Side-chain replacements in a nanobody against YgiN

The binder covered a surface of the quinol monooxygenase YgiN, from Micrococcales, where a helical stretch lay beside beta strands. This surface mixed nonpolar side chains with polar and acidic ones. All structures and outcomes below came from a computational model, so the effects, though likely, remain untested predictions.

Target sequence: MTVVVTAIFHPVEGAKDRLIAAMQRGIEAVHDEAGCELYAIHDAEDGTVTMIEKWTTAADLEAHSVGNAVAVLNADIDGLLSRPVQVTLMTPIAIGGSAGAL

Starting nanobody sequence: QVQLVESGGGLVQPGGSLRLSCAASGITSSIYYMGWYRQAPGKQRELVARSFNGLSTNYADSVKGRFTISRDNDKSTVYLQMNSLKPEDTAVYYCNIEEILLGRVVGTTSWGQGTQVTVSS

Computed backbone of the complex, before any changes:
Amino acid sequence: MTVVVTAIFHPVEGAKDRLIAAMQRGIEAVHDEAGCELYAIHDAEDGTVTMIEKWTTAADLEAHSVGNAVAVLNADIDGLLSRPVQVTLMTPIAIGGSAGAL
Amino acid sequence: QVQLVESGGGLVQPGGSLRLSCAASGITSSIYYMGWYRQAPGKQRELVARSFNGLSTNYADSVKGRFTISRDNDKSTVYLQMNSLKPEDTAVYYCNIEEILLGRVVGTTSWGQGTQVTVSS
């Protein structure tokens, strides 16, 4: 079953560009993981960085969650966040054609 | 600190059913394993069922199709529905929560006292 994830990163005051730069290595490593269909960050209007993820199966997300790539990502961004990353796991509710699902 | 309280064990005849409950508090991570393990006399503790945030589930081969792991809507209670019980299912059953943080399972093993399940004629 497809799993969609949002992760909201709150940069320390003045550190957004540093946070984004620090995320590059880990994000590219995640793209090589089995079942990674989307792992993309977005510059949000509220000053946060929002990651949107899509995983082919829950088992793929599980492997990612305990994998080396996300550990590298978290180590690289250590000290750049003002609060813990807010992670929400979701399953798609498909409505309509391809436009109604990630 | 995660705290776990198991209940629902008892004595049942072969072919019977039991529903185990585990009340959990103190979970702080959005991502965690929840599961049930069992230990029969003279044996090592073994996995019975484990769920990754309720999204994927792993069962021991010996219980597949007979046991079902689930949780309530507020995610504070984990259940193990045990159907078609056999004498070899006799064991102390333990609930476990393993939080995932920073790409790693946080190795804090929080175990309750367990709940005895006895299947005998």
């Amino acid at each position: 079953m497809t799993v969609v994830v949002t992760a909201i990163f709150h940069p320390v005051e003045g550190a957004k560009d540093r946070l984004i730069a620090a995320m590059q290595r880990g994000i590219e490593a995640v793209h090589d993981e089995a079942g990674c269909e989307l792992y993309a960050i977005h510059d949000a209007e509220d000053g946060t960085v929002t990651m949107i993820e899509k995983w082919t199966t829950a088992a793929d997300l599980e492997a990612h969650s305990v994998g080396n790539a996300v550990a590298v990502l978290n180590a690289d961004i250590d000290g750049l966040l003002s609060r813990p990353v807010q992670v929400t796991l979701m399953t798609p509710i498909a409505i309509g054609g391809s436009a109604g699902a990630l | 600190q995660v705290q776990l309280v198991e209940s629902g064990g008892g004595l049942v005849q072969p072919g019977g059913s039991l529903r185990l409950s585990c009340a959990a508090s103190g979970i702080t991570s959005s991502i965690y394993y929840m599961g049930w393990y069992r230990q029969a006399p003279g044996k090592q503790r073994e996995l019975v069922a484990r769920s990754f945030n309720g999204l994927s589930t792993n069962y021991a081969d010996s219980v597949k199709g007979r046991f079902t792991i689930s949780r309530d809507n507020d995610k504070s209670t984990v259940y193990l529905q045990m159907n078609s019980l056999k004498p070899e299912d006799t064991a102390v059953y333990y609930c476990n929560i393993e939080e995932i943080l920073l790409g790693r399972v946080v190795g804090t093993t929080s175990w309750g006292q367990g709940t005895q399940v006895t299947v005998s004629s």

Residues are numbered sequentially along each chain, without an antibody numbering scheme. At the start, the binder's Ser30 and Ile31, in the CDR1 loop, rested on target Val87, while its Tyr33 hydrogen-bonded to target Glu62. In CDR2, Phe52 lay against the target helix, Ser56 also bonded to Glu62, and Asn53 and Leu55 met the strands. In CDR3, Ile100 touched target Ser65 and Val66, and Leu102 touched target Asn74. Every replacement was made in the binder, and each variant was compared with the running best, initially this design.

1. The CDR3 replacement L101Y was predicted to be neutral. Leu101 had made no steady contact, and the tyrosine only grazed target Asn74. The neighbouring Leu102 moved from Asn74 to target Val85 and Val87, while Leu55 lost target Leu89 and Ile100 lost target Val66. These gains and losses may have cancelled, and the starting design was retained.

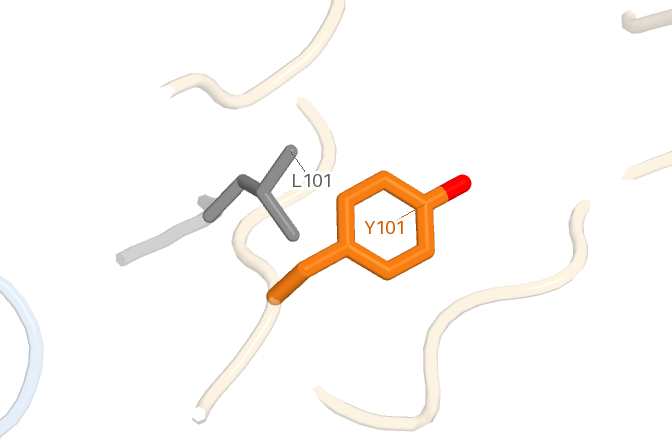
L101Y, with no target residue near enough to draw; close-ups show the old side chain in gray, the new one in orange and target residues in blue. Only one of the repeated predictions is pictured each time, with dashes for its possible hydrogen bonds; the text counts only contacts that most of the models share.

2. With N53F, in CDR2, predicted affinity fell. Both asparagine and phenylalanine lay against target Leu89, so the larger ring found no new partner. A nonpolar group might seem the natural match for leucine, and the contacts did not explain why it fared worse.

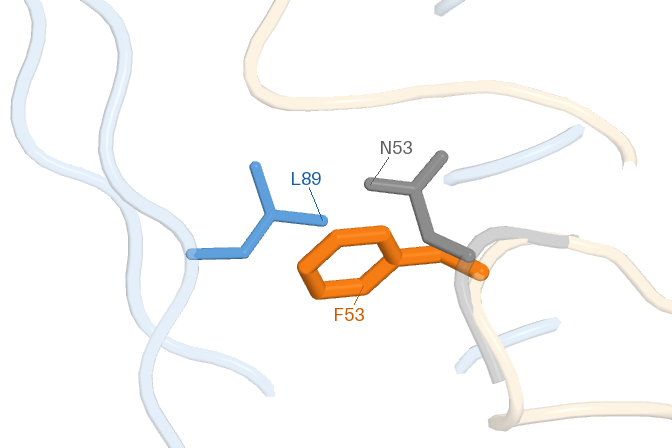
N53F beside target Leu89.

3. I31P, in CDR1, left predicted binding about the same. Proline kept the isoleucine's contact with target Val87 and added Leu89, which also exchanged the binder's Leu55 for Phe52 as a partner. Either nonpolar residue apparently suited this strand, and the replacement was not kept.

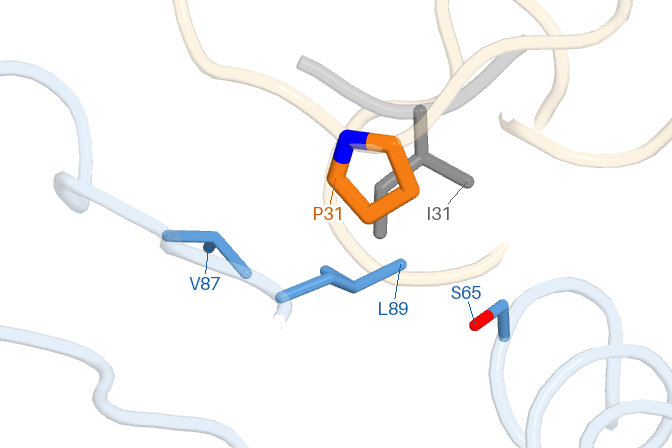
I31P with target Ser65, Val87 and Leu89.

4. Together, S56T in CDR2 and L102M in CDR3 were predicted to be beneficial. Threonine preserved the serine's hydrogen bond to target Glu62 and added packing against Ala58 and Ala59. Whereas Leu102 had met only target Asn74, the longer, flexible methionine also reached Phe9, Val70, Leu73 and Val85, a nonpolar cluster. Ile31 picked up target Leu89 as Leu55 released it. Either replacement could have helped by burying more nonpolar surface, and both entered the running best.

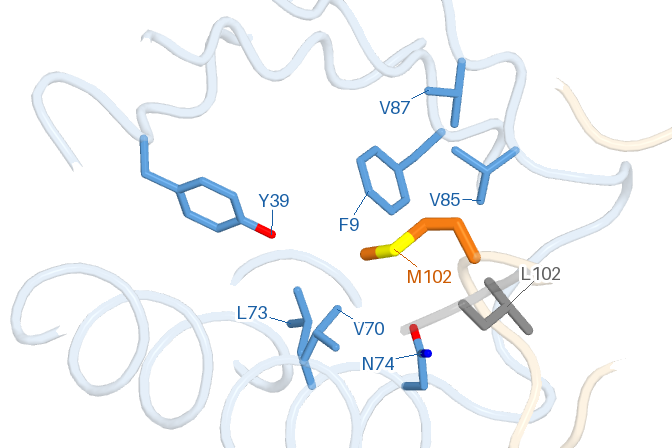
L102M, with the old binder laid onto the new pose, among target Phe9, Val70, Leu73, Asn74 and Val85.

5. Predicted binding was far weaker with Y33W and L55R, and the model could no longer place the binder reliably. In the running best, Tyr33 had bonded to target Glu62 and packed against it and Val66, while Leu55 rested on target Ala58. Tryptophan lacks the tyrosine hydroxyl, and arginine brings a charge to a nonpolar contact, so either could have been responsible.

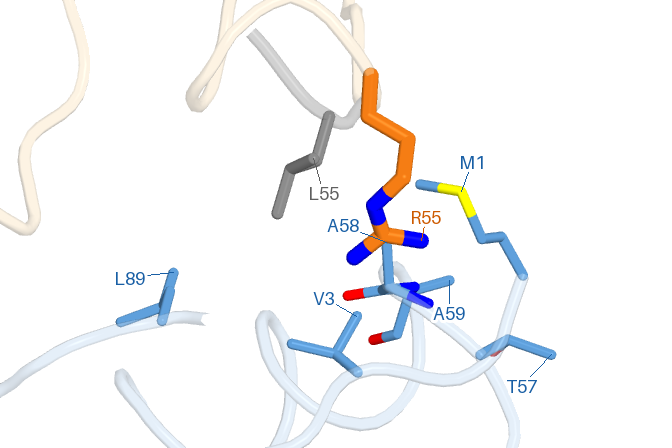
L55R, with the variant laid onto the earlier pose, near target Val3, Ala58 and Leu89.

6. The variant carrying F52R and M102Y was predicted to bind much worse, and its position on the target was uncertain. Phe52 had covered target Leu61, Glu62 and Ser65, and Met102 had occupied the cluster around target Phe9. Arginine may have replaced the ring's packing poorly despite the nearby glutamate, or tyrosine may have been too broad for the methionine's site.

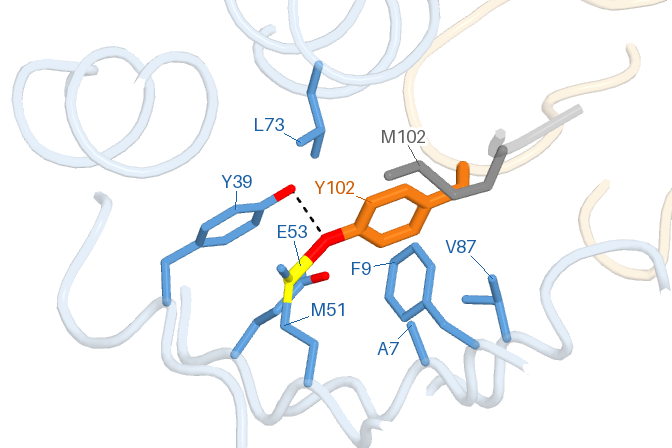
M102Y near target Phe9, Tyr39, Leu73 and Val87.

7. Combining L55D with G103Q sharply lowered predicted affinity and left no dependable model of the complex. Aspartate put a negative charge where Leu55 had touched target Ala58. Gly103, in CDR3, had no steady contact, but giving it a side chain could have restricted the loop. The two effects could not be separated.

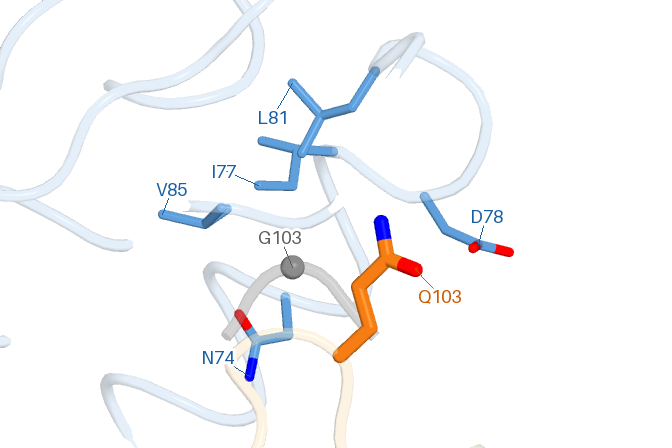
G103Q near target Asn74, Ile77, Asp78, Leu81 and Val85.

8. F52M with L55I was far inferior by the score, and no trustworthy binding arrangement emerged. Both replacements preserved nonpolar character. However, methionine lacks the flat ring that had lain on target Leu61, Glu62 and Ser65, and isoleucine branches closer to the backbone than the leucine that had met Ala58. Shape probably mattered at one or both positions.

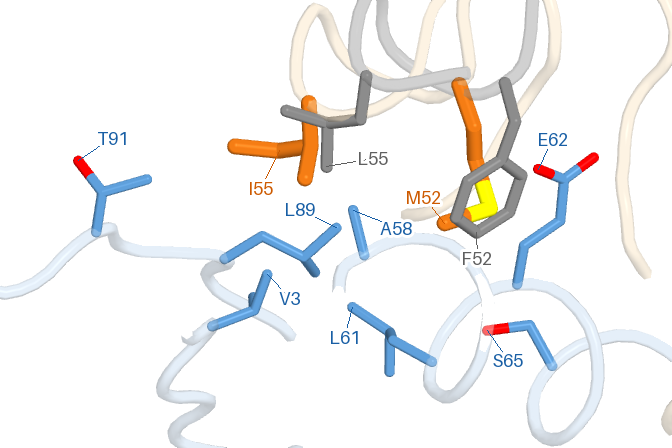
F52M and L55I with target Val3, Ala58, Leu61, Glu62, Ser65 and Leu89.

9. Predicted affinity rose with S30G, in CDR1. Ser30 had packed against target Val87 and hydrogen-bonded to its backbone, whereas glycine only brushed Val87 and Leu89. The contacts therefore did not account for the gain, although glycine's backbone freedom may have let the loop settle more comfortably. This variant became the running best.

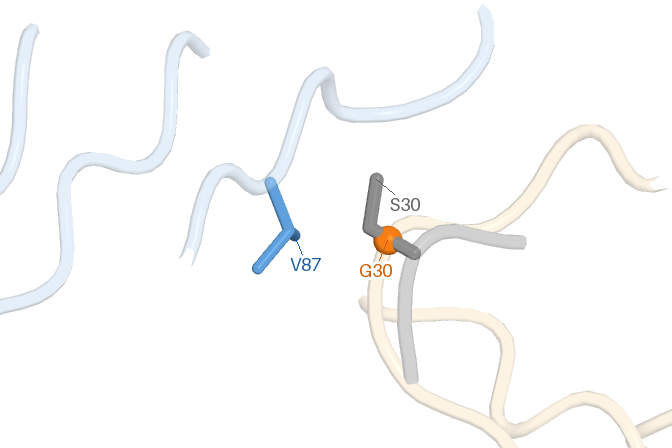
S30G beside target Val87.

10. The pair Y33F and F52L was predicted to be strongly deleterious, with the binder's placement left in doubt. Phenylalanine removed the hydroxyl with which Tyr33 could bond to target Glu62, and leucine removed the ring that had covered target Leu61, Glu62 and Ser65. Both acted on the same helical patch, and neither could be blamed alone.

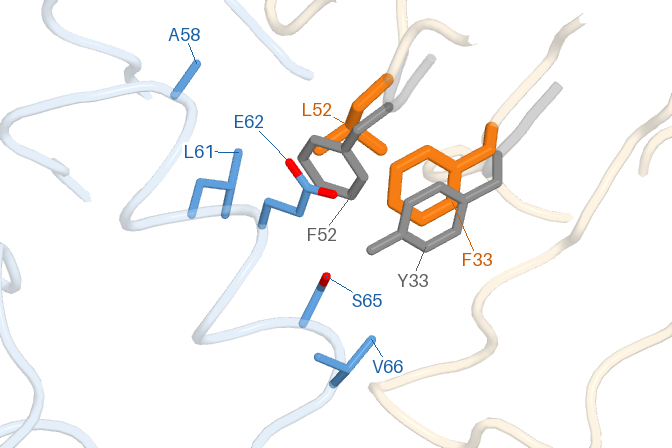
F52L and Y33F facing target Leu61, Glu62, Ser65 and Val66.

11. Predicted affinity hardly moved with the CDR3 replacements M102P and R104E. Proline kept the methionine's contacts with target Val85 and Val87 but lost Phe9 and Val70. Glu104 retained the arginine's backbone hydrogen bond to target Asn74, though its charge sat near the similarly negative Asp78. The contacts did not show why these apparent costs were tolerated, and the running best stood.

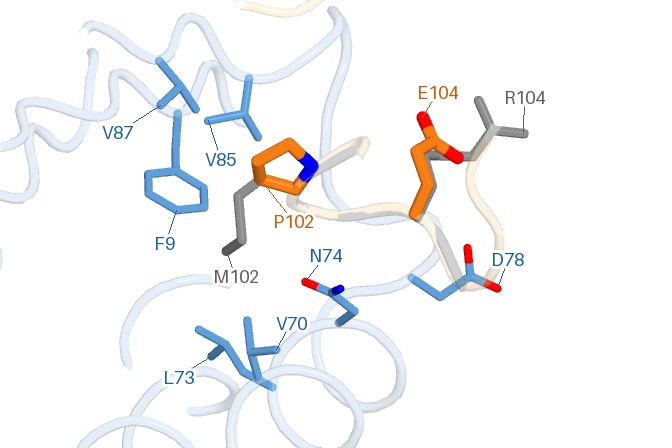
M102P and R104E with target Phe9, Val70, Asn74, Asp78, Val85 and Val87.

12. Y33H alone made predicted binding much weaker. Histidine still hydrogen-bonded to target Glu62 but lost the tyrosine's packing against Glu62 and Val66, and Phe52 lost target Ser65. CDR3 shifted too: Met102 traded target Val87 for Asn74, and the Gly103 backbone switched from Asn74 to Ser65. A hydrogen bond was apparently insufficient without the tyrosine's reach and fit.

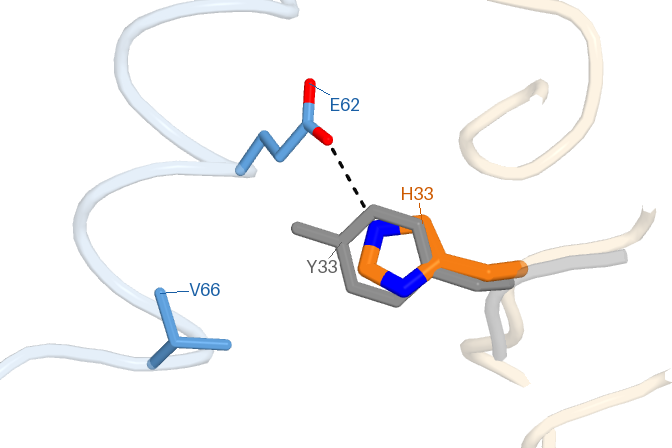
Y33H with target Glu62 and Val66.

13. A steep fall in predicted affinity followed I31R with F52M, and the model found no convincing placement. Arginine introduced a charge where Ile31 had rested on the nonpolar target residues Val87 and Leu89. Methionine again displaced the ring from the helix, as in variant 8, which cast suspicion on F52M without isolating it.

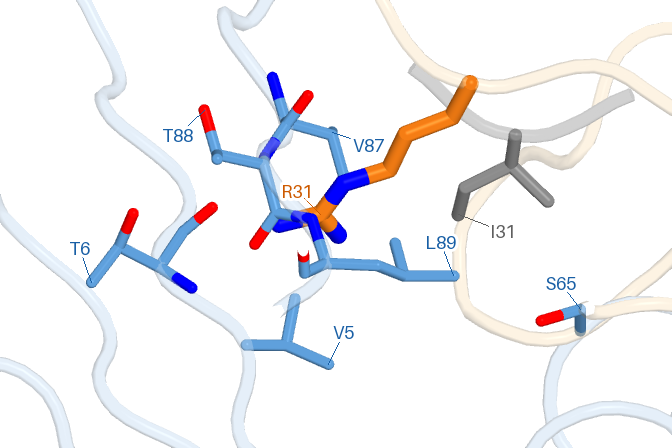
I31R, with the variant laid onto the earlier pose, near target Val5, Val87 and Leu89.

14. L101Y, now made alongside Gly30, Thr56 and Met102, was predicted to bind better. Leu101 had grazed target Asn74, and tyrosine made no steady contact, so the benefit was probably indirect. Ile100 gained target Ser65 and Val66, and Met102 exchanged target Val87 for Asn74, while Gly103 and Arg104 lost their backbone bonds to Asn74. The replacement joined the running best. Its neutrality in variant 1 suggested that its value depended on the other residues present.

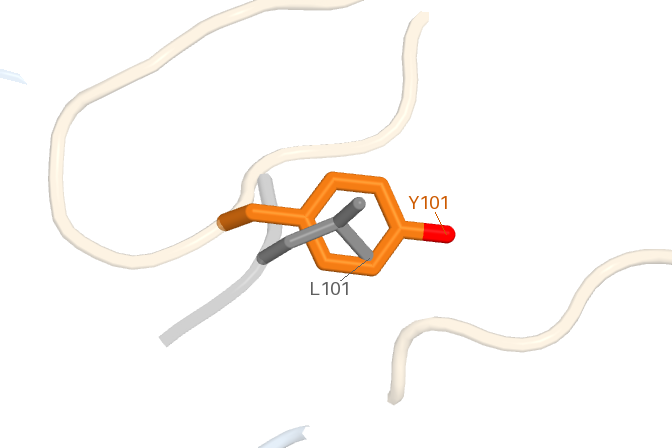
L101Y, with no target residue within drawing range.

15. N53F combined with M102A was predicted to be highly deleterious. Phe53 touched target Leu89, just as asparagine had. Alanine kept only target Asn74, abandoning Phe9, Val70, Leu73 and Val85, and Gly103 lost the backbone bond it had by then formed with target Ser65. Vacating the cluster plausibly contributed, but N53F had already been unfavorable alone, so the loss could not be assigned to alanine.

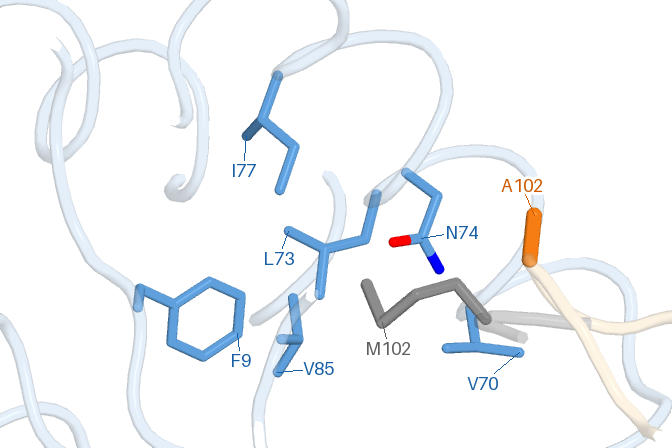
M102A with target Phe9, Val70, Leu73, Asn74 and Val85.

16. The predicted effect of T109N, late in CDR3, was negligible. Neither threonine nor asparagine made steady contact with the target, as would fit an exchange of small polar residues away from the interface. Thr109 stayed.

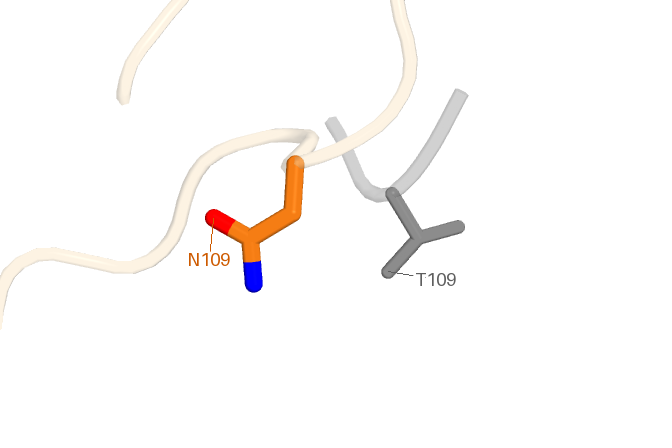
T109N, with no target residue close enough to be shown.

17. With G103L, predicted affinity dropped steeply. Leucine found target Leu81, but the glycine's hydrogen bond to the backbone of target Ser65 disappeared. Ile100 also lost target Ser65 and Val66, and Met102 lost target Val70. The added side chain seemed to have displaced CDR3 from the helix, at a cost that the new contact did not repay.

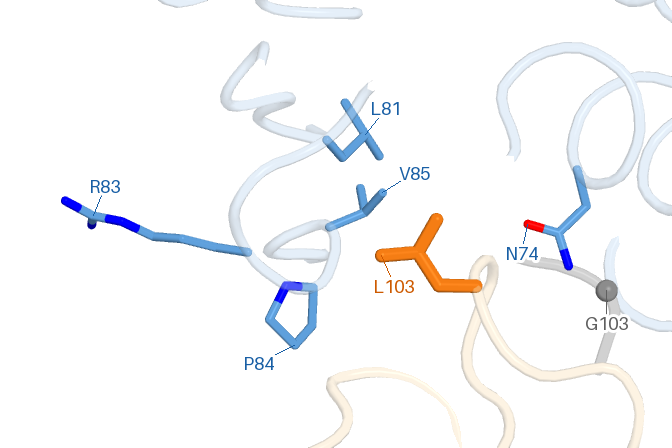
G103L, with the old binder laid onto the new pose, near target Asn74, Leu81 and Val85.

18. The variant L55V was predicted to bind far worse. Valine still touched target Ala58, so the contacts did not explain the loss. Leucine's length and branching may have suited this site or supported CDR2, an inference consistent with the poor results of the pairs containing isoleucine, aspartate or arginine here.

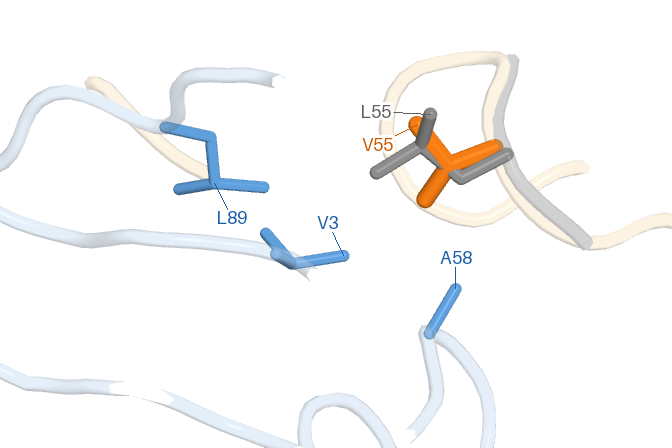
L55V with target Val3, Ala58 and Leu89.

19. T56I was inferior by the score. Isoleucine retained the packing against target Ala58 and Ala59 and touched Glu62, but could not reproduce the threonine's hydrogen bond to that glutamate. A hydroxyl, which both serine and threonine supplied, probably suited the carboxylate better than extra hydrocarbon did.

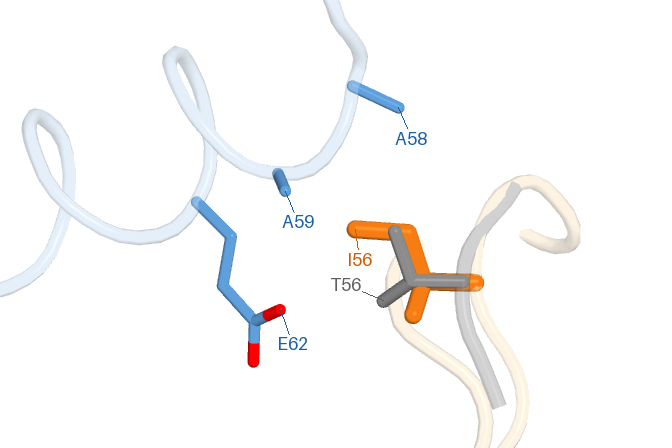
T56I with target Ala58, Ala59 and Glu62.

The best design overall was variant 14, carrying S30G, S56T, L101Y and L102M. It was predicted to bind far better than the starting design, and its interface was modelled with confidence.

Final nanobody sequence: QVQLVESGGGLVQPGGSLRLSCAASGITSGIYYMGWYRQAPGKQRELVARSFNGLTTNYADSVKGRFTISRDNDKSTVYLQMNSLKPEDTAVYYCNIEEIYMGRVVGTTSWGQGTQVTVSS

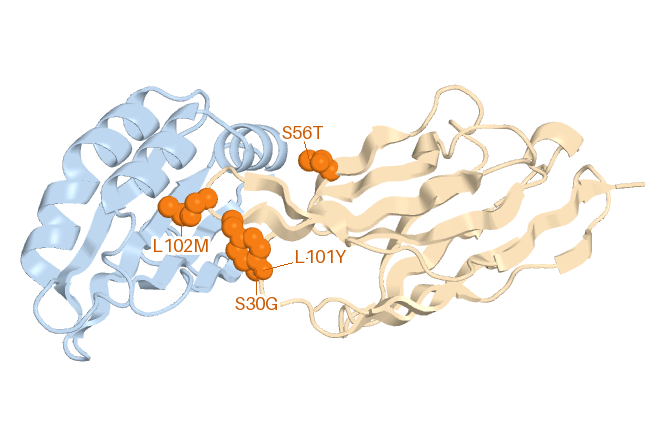
The final complex, with the target in pale blue, the binder in pale orange and side chains that differ from the start as orange spheres.

Against this target, the predictions favored a close fit around the helix bearing Glu62. The binder's Tyr33 and Thr56 each combined packing with a hydrogen bond to that glutamate, and keeping only the bond at 33 or only the packing at 56 was unfavorable. Beside them, the preferred residues were an aromatic Phe52 over target Leu61, Glu62 and Ser65, although it was never replaced alone, and Leu55 against target Ala58. At the strand bearing target Leu89, the predictions favored a nonpolar residue at binder position 31, asparagine over phenylalanine at 53, and glycine over serine at 30.

In CDR3, the favored arrangement placed Ile100 on target Ser65 and Val66, Gly103 in a backbone bond with Ser65, and a nonpolar side chain at 102 against the cluster of target Phe9, Val70, Leu73 and Val85. Methionine reached across that cluster, though proline was tolerated in one pair. Tyr101 appeared to help indirectly, and only in the later background. The predictions argued against bulk at 103, shortening Leu55 and, less certainly because they came in pairs, charges at 31, 52 or 55 and alanine or tyrosine at 102.